Variants of a nanobody designed against cystatin A

Target, cystatin A: MIPGGLTDAKPATPEIQEMVNKFKTQLEEETNENYEEFEAVEYKTQVVAGINYYVKVRVGEDRYIHMKIFKPLPGQNQDLVLSGYQIDKSKNDELIGFQ

Starting nanobody: QVQLVESGGGLVQPGGSLRLSCAASGFEGYDESDILMGWFRQAPGQGLEAVAAIEGDGSNTYYADSVKGRFTISRDNSKNTLYLQMNSLRAEDTAVYYCAADNILSISASFDDYYWGQGTLVTVSS

Folding the sequences together gives this model.
Amino acid sequence: MIPGGLTDAKPATPEIQEMVNKFKTQLEEETNENYEEFEAVEYKTQVVAGINYYVKVRVGEDRYIHMKIFKPLPGQNQDLVLSGYQIDKSKNDELIGFQ
Amino acid sequence: QVQLVESGGGLVQPGGSLRLSCAASGFEGYDESDILMGWFRQAPGQGLEAVAAIEGDGSNTYYADSVKGRFTISRDNSKNTLYLQMNSLRAEDTAVYYCAADNILSISASFDDYYWGQGTLVTVSS
Repeated sequence: MIPGGLTDAKPATPEIQEMVNKFKTQLEEETNENYEEFEAVEYKTQVVAGINYYVKVRVGEDRYIHMKIFKPLPGQNQDLVLSGYQIDKSKNDELIGFQ
Repeated sequence: QVQLVESGGGLVQPGGSLRLSCAASGFEGYDESDILMGWFRQAPGQGLEAVAAIEGDGSNTYYADSVKGRFTISRDNSKNTLYLQMNSLRAEDTAVYYCAADNILSISASFDDYYWGQGTLVTVSS
């Protein structure tokens, strides 16, 4: 699937923090980490057959993870899905689309 | 209280065109860039289908494969109005068309977290 354009980055909100928190345990299991810090700092969105959220999450000093979370359009009766992530990011790495 | 009111539906022959409008109100407390708007349709005997969606700043759009190249979604934030230009209409486009809005900061994909209009009927028939 070729992603559409991403919006400009916006500061994370309490809602975006809540969104990434839903997947913290799953992410810790998949990366074999315990993230004592897990602060969403900014995000971009992308309209597809739903909304992809690309969120920059601070997990330590100059340690960031980019998370991709999908919210489907109504009528599918599905929850949010963690679609992917990129670890070992730094503060100035820009959110860009990924699979 | 958010309200969405559709208009512009009607009877049209195959190959014809219609322009749907959706007047939005009640979003005064929201950042416009946070409001995704879209058109959905439900044809007889079918489930709800997402037709097109547009981000709050107009920068990104989505179209269902069945309407790409024929339909154009747009919004005029100065008038709080969403449009769907439907060209080259076909019999299978017959449906009730619903305007919908979502605050992209909502963490639920439930129907209850979207705002919906009452629908406008489009009939494409000879």

The site spans a helix, several strands and nearby loops of the target. The nanobody's CDR3 lies against the helix (Glu15 to Lys22) and the stretch from Lys71 to Gly75. CDR2 meets target Gly5 and Val47 to Ala49, CDR1 reaches target Lys10, Val47 and Ile51, and framework residues cover target Leu73 and Pro74. Numbering is sequential along each chain and follows no antibody scheme. All structures and effects on binding are computed rather than measured.

(1) The starting design serves as the current lead. Ser106Tyr replaces a CDR3 serine that makes a backbone hydrogen bond with target Lys71. The predicted effect is to weaken binding greatly. The variant cannot be placed reliably on the target, so its contacts offer no explanation, although the ring may be too bulky here. Ser106 stays.

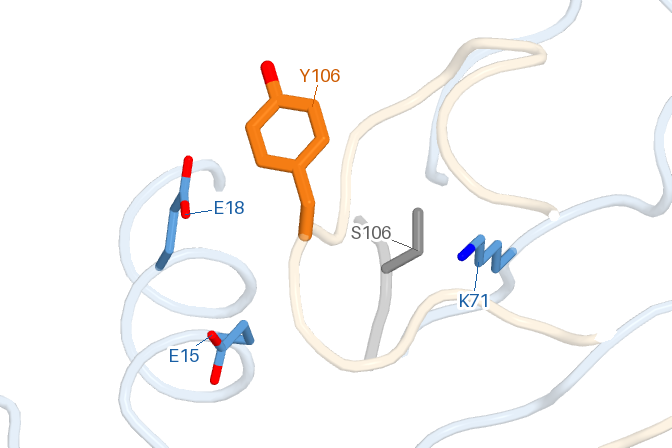
Ser106Tyr, with the old side chain in gray, the new one in orange, and target Glu15, Glu18 and Lys71 in blue. The close-ups each come from a single predicted structure, whose polar contacts are dashed; a bond that most other predictions lack is treated as absent in the text.

(2) Thr61Glu puts a negative charge on a CDR2 position that only grazes target Val47. Grafting it onto the current lead leaves the modelled grip essentially unchanged. Glutamate is just as peripheral, which probably explains the tolerance. Binder Leu105 gains a contact with target Thr13, but the mutation is not kept.

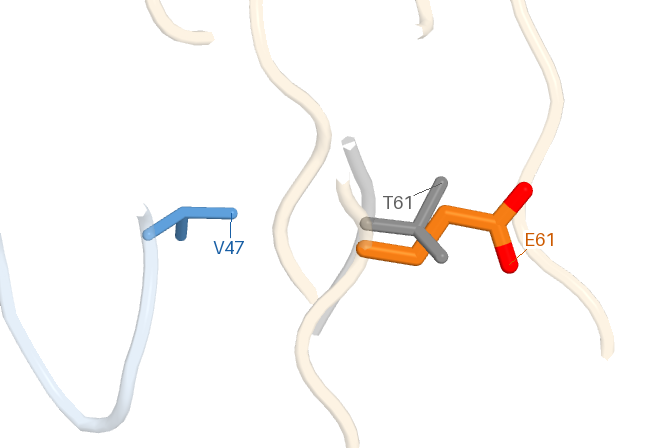
Thr61Glu beside target Val47.

(3) Leu105Lys changes a CDR3 leucine that rests against target Glu15, Ile16 and Tyr43. Predicted binding, given this mutation, drops, and no dependable bound arrangement emerges. Lysine could in principle pair with Glu15, but the nonpolar surfaces of Ile16 and Tyr43 probably suit leucine better. Leu105 is retained.

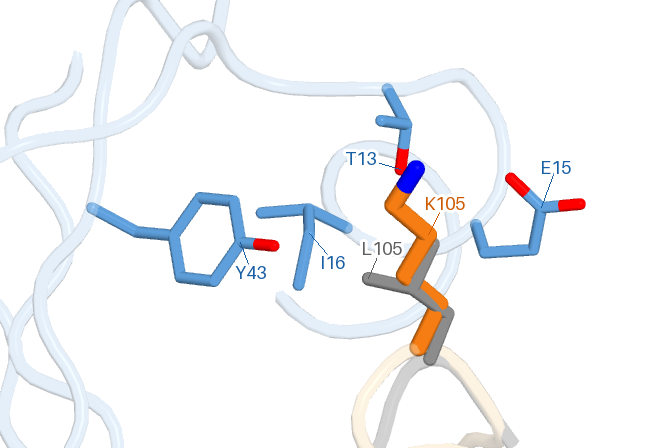
Leu105Lys with target Thr13, Glu15, Ile16 and Tyr43.

(4) Tyr114Trp enlarges a CDR3 aromatic residue that lies on target Pro74. For this variant, the computed affinity improves. Tryptophan keeps that contact and extends to target Leu73, while binder Ile107 picks up target Glu15. The broader indole ring plausibly covers more of the hydrophobic loop. This variant becomes the current lead.

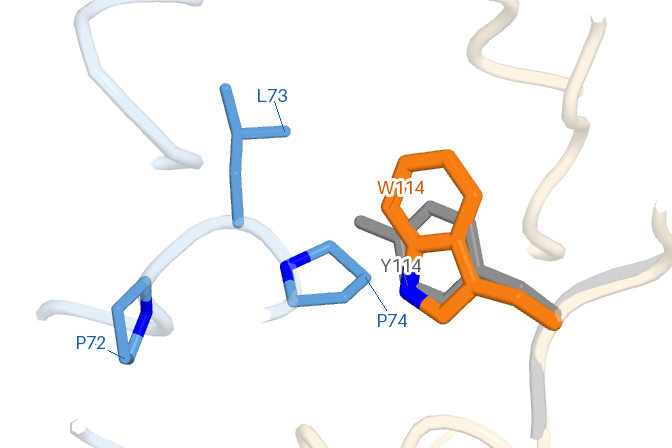
Tyr114Trp with target Pro72, Leu73 and Pro74.

(5) Ser106Tyr is now made alongside Trp114, where the serine still has its backbone hydrogen bond with target Lys71. With tyrosine in place, the target is predicted to be engaged less well than by the current lead. Tyr106 loses the bond and only skims Lys71, and binder Ile107 parts from target Glu15. The large side chain seems to displace this part of CDR3, and it is not adopted.

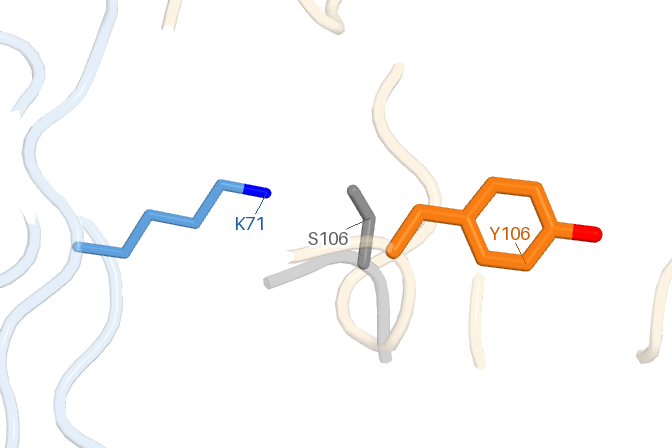
Ser106Tyr beside target Lys71.

(6) Ala109Leu lengthens a CDR3 side chain that touches target Pro72 and Gln78. Its computed effect is to weaken binding. Leucine gives up Pro72 and meets target Lys71, Gln78, Asp79 and Leu80. Reaching more residues need not mean fitting better, and alanine may let the loop sit more comfortably. Ala109 stays.

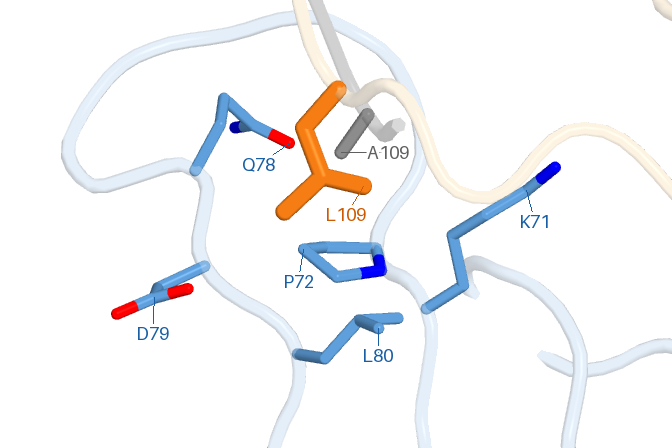
Ala109Leu with target Lys71, Pro72, Gln78, Asp79 and Leu80.

(7) Ile107Tyr alters the CDR3 residue lying along the target helix at Glu15, Glu18, Met19 and Lys22. Adding it to the current lead loosens the predicted grip sharply. The modelled complex is too uncertain to assign new contacts, but a long, rigid ring may not fit against the helix. The lead keeps Ile107.

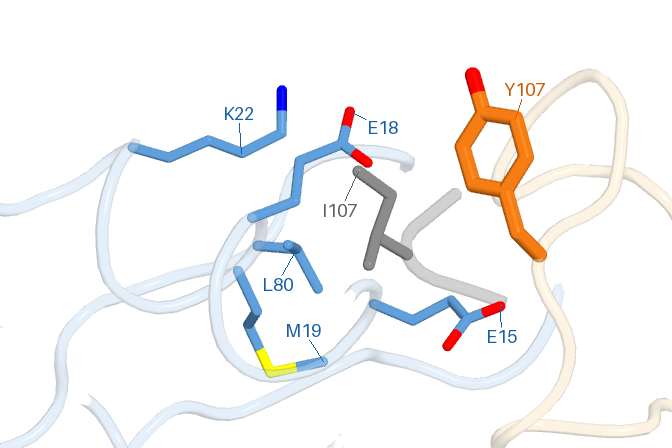
Ile107Tyr, overlaid on the earlier design's pose, with target Glu15, Glu18, Met19, Lys22 and Leu80.

(8) Leu36Phe introduces a ring where a CDR1 leucine contacts target Val47 and Ile51. Modelled binding falls with this mutation. Phenylalanine keeps both partners and adds target Leu73, so the contacts alone do not explain the decline. Its flat shape may match this aliphatic patch less well. The variant is set aside.

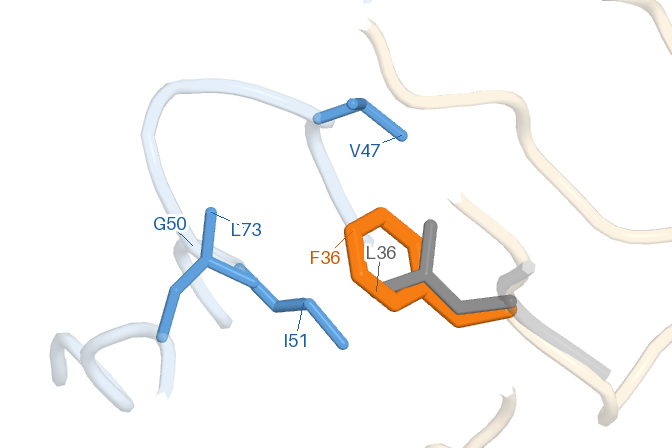
Leu36Phe with target Val47, Gly50, Ile51 and Leu73.

(9) Asn60Gln adds a methylene to a CDR2 amide that touches target Gly4 and Gly5 and hydrogen-bonds to the Gly5 backbone. For this variant, the predicted affinity improves. Glutamine leaves Gly4 but keeps the Gly5 bond, forms another to the backbone of target Val47, and rests against Gln46 and Val47. The extra reach apparently lets it bridge two segments of the target. Gln60 joins Trp114 in the current lead.

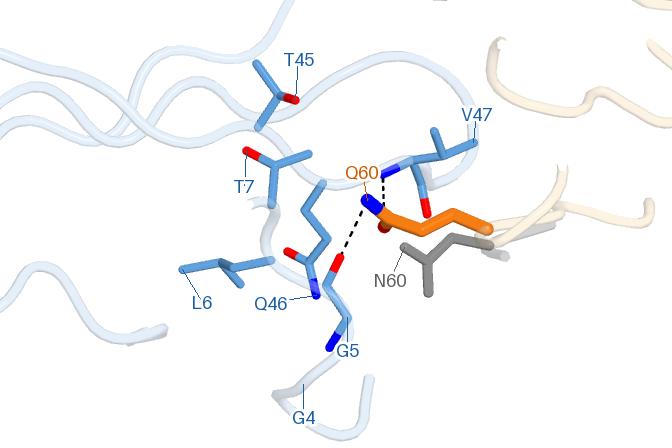
Asn60Gln with target Gly4 to Thr7 and Thr45 to Val47.

(10) Ala53Trp places a large aromatic group at a CDR2 position that touches target Leu73. With it in place, modelled engagement is far poorer than for the current lead. Tryptophan contacts target Val47, Val48, Ala49 and Leu73 and hydrogen-bonds to the Val48 backbone. However, binder Phe40 and Tyr62 both lose Leu73, and binder Ile107 loses target Glu15. The ring probably wedges apart existing packing, and Ala53 is retained.

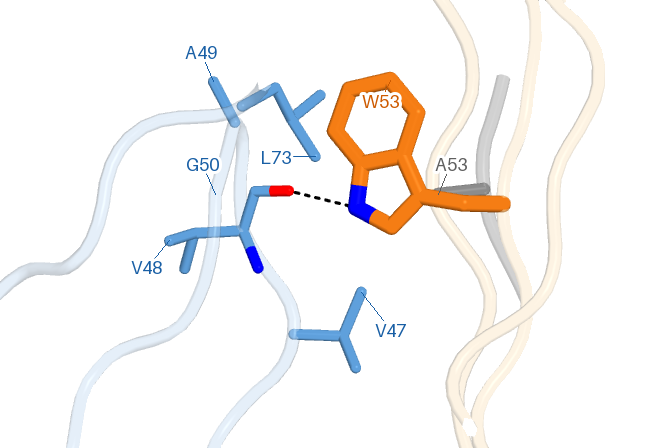
Ala53Trp with target Val47 to Gly50 and Leu73.

(11) Leu36Val shortens the CDR1 side chain that sits on target Val47 and Ile51. The expected effect is to weaken binding. Valine still touches both, but binder Gln60 loses its hydrogen bond and packing with Val47. Binder Tyr62 trades target Leu73 for Val47, and binder Leu105 gains target Thr13. Taken with the phenylalanine variant, this suggests that leucine's size and shape suit the patch. Leu36 stays.

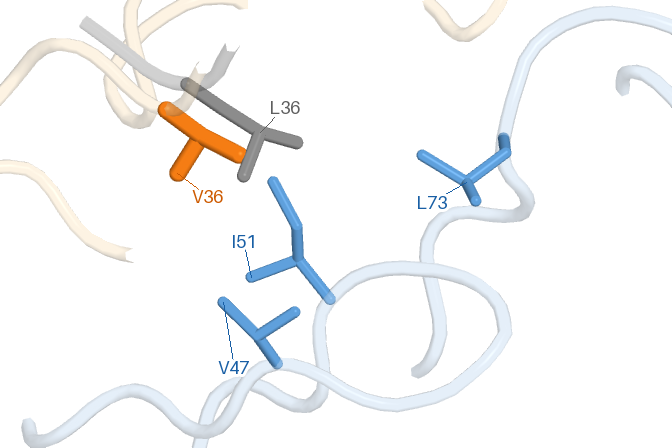
Leu36Val with target Val47, Ile51 and Leu73.

(12) Ser33Gln extends a CDR1 residue that, in the current lead, only brushes target Lys10. Grafting it on leaves the computed grip about the same. Glutamine also makes only marginal contact, so its added length seems to find no use at this edge of the site. It is not carried forward.

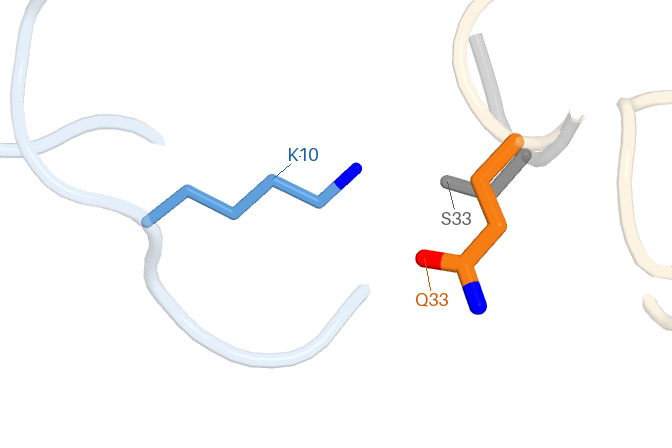
Ser33Gln beside target Lys10.

(13) Ser106Ile puts a branched, nonpolar residue at the CDR3 position that shares a backbone hydrogen bond with target Lys71. Given this mutation, predicted binding drops. The bond disappears, leaving little contact with Lys71. Binder Ile107 also loses target Glu15 and Glu18, and binder Ala109 loses target Pro72. As with tyrosine, extra bulk probably unseats the neighbouring loop residues. Ser106 remains.

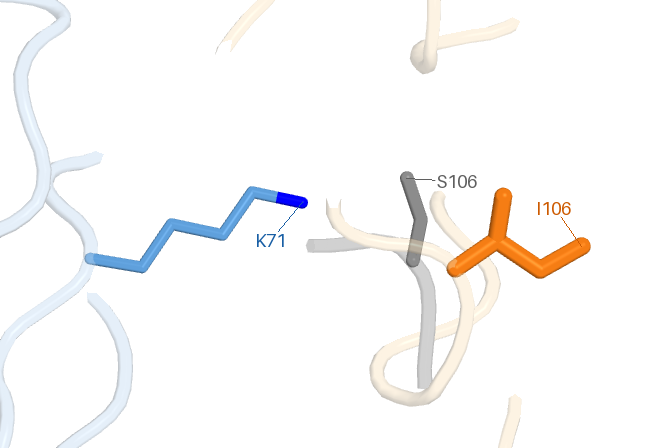
Ser106Ile beside target Lys71.

(14) Glu55Asn exchanges a CDR2 carboxylate lying against target Val47 for a shorter, neutral amide. For this variant, the modelled affinity improves. Asparagine touches the same valine, so the contacts do not account for the gain. One possibility is that a neutral group costs less to bury beside a hydrophobic residue. Asn55 enters the current lead with Gln60 and Trp114.

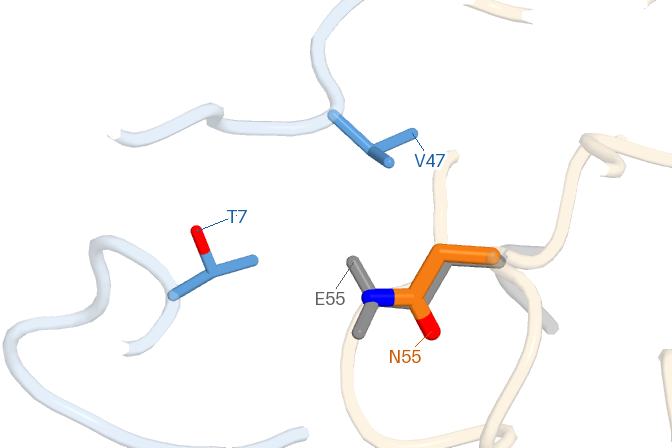
Glu55Asn with target Thr7 and Val47.

(15) Thr61Gln changes the CDR2 threonine that scarcely reaches target Val47. With glutamine in place, the target is predicted to be engaged about as well as by the current lead. Like glutamate, it stays at the fringe of the interface, suggesting that this side chain contributes little. Thr61 is kept.

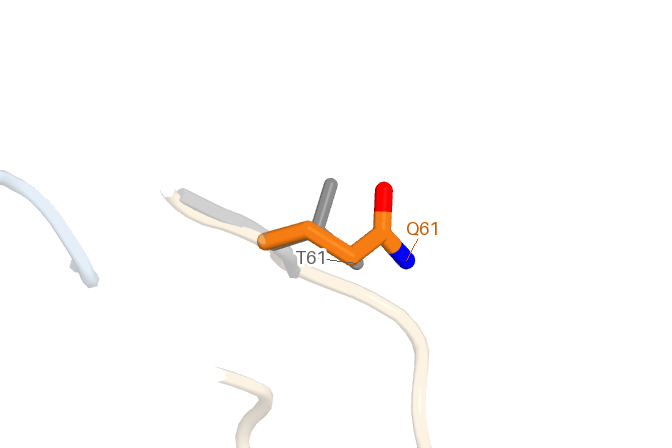
Thr61Gln, with no target residue close enough to be drawn.

(16) Ile107Pro constrains the CDR3 backbone where isoleucine now contacts target Glu18, Met19 and Lys22. Introducing it into the current lead leaves the predicted grip roughly unchanged. Proline stays against Glu18 and Met19 and makes a backbone hydrogen bond with Lys22, which may offset the packing lost there. Its compact ring appears to fit where tyrosine's does not. Ile107 is retained.

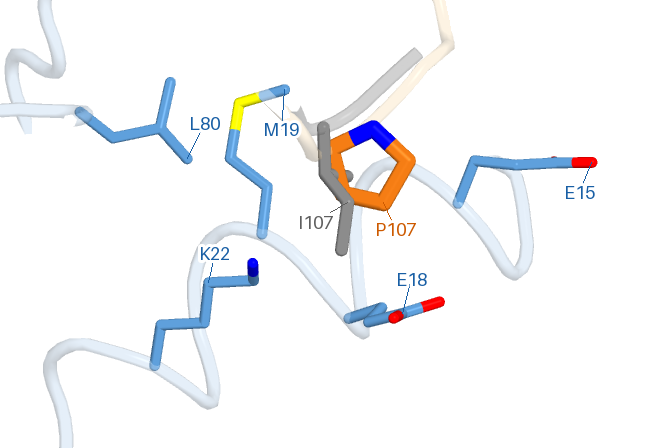
Ile107Pro with target Glu15, Glu18, Met19, Lys22 and Leu80.

The best design of the series carries Glu55Asn, Asn60Gln and Tyr114Trp. It is predicted to bind far better than the starting nanobody, and its interface is modelled with confidence.

Final nanobody: QVQLVESGGGLVQPGGSLRLSCAASGFEGYDESDILMGWFRQAPGQGLEAVAAINGDGSQTYYADSVKGRFTISRDNSKNTLYLQMNSLRAEDTAVYYCAADNILSISASFDDWYWGQGTLVTVSS

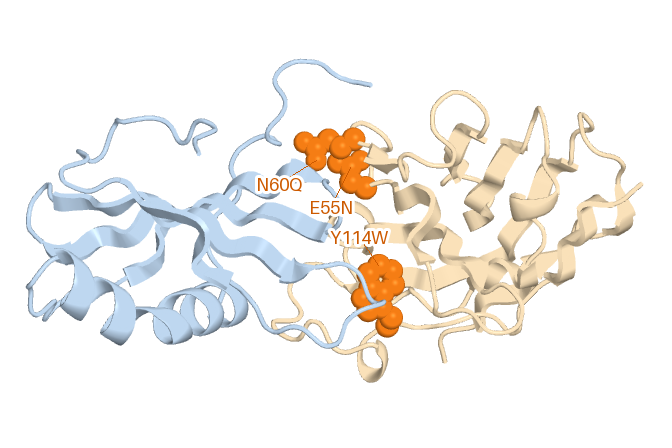
The whole final complex, with the target in pale blue, the binder in pale orange, and side chains that differ from the start as orange spheres.

The predictions favor a binder that closely covers two hydrophobic areas of cystatin A. Around target Val47 to Ile51, they prefer leucine at binder position 36, neutral asparagine at 55, and at 60 a glutamine long enough to reach the backbones of target Gly5 and Val47. At target Leu73 and Pro74, they prefer a broad tryptophan at binder position 114, with alanine at 53 leaving room for binder Phe40 and Tyr62.

Along the target helix, they favor nonpolar leucine at binder position 105 and a compact isoleucine or proline at 107, flanked by small residues at 106 and 109. Salt bridges from binder Asp34 and Asp102 to target Lys10 and Lys71, respectively, and a backbone hydrogen bond between binder Ile104 and target Tyr53 also feature in the modelled interface, though no variant tests them. Binder positions 33 and 61 tolerate the polar replacements tried, without clear gain. The changes to avoid in the binder are added bulk at 53, 106 or 109, tyrosine at 107, lysine at 105, and either phenylalanine or valine at 36.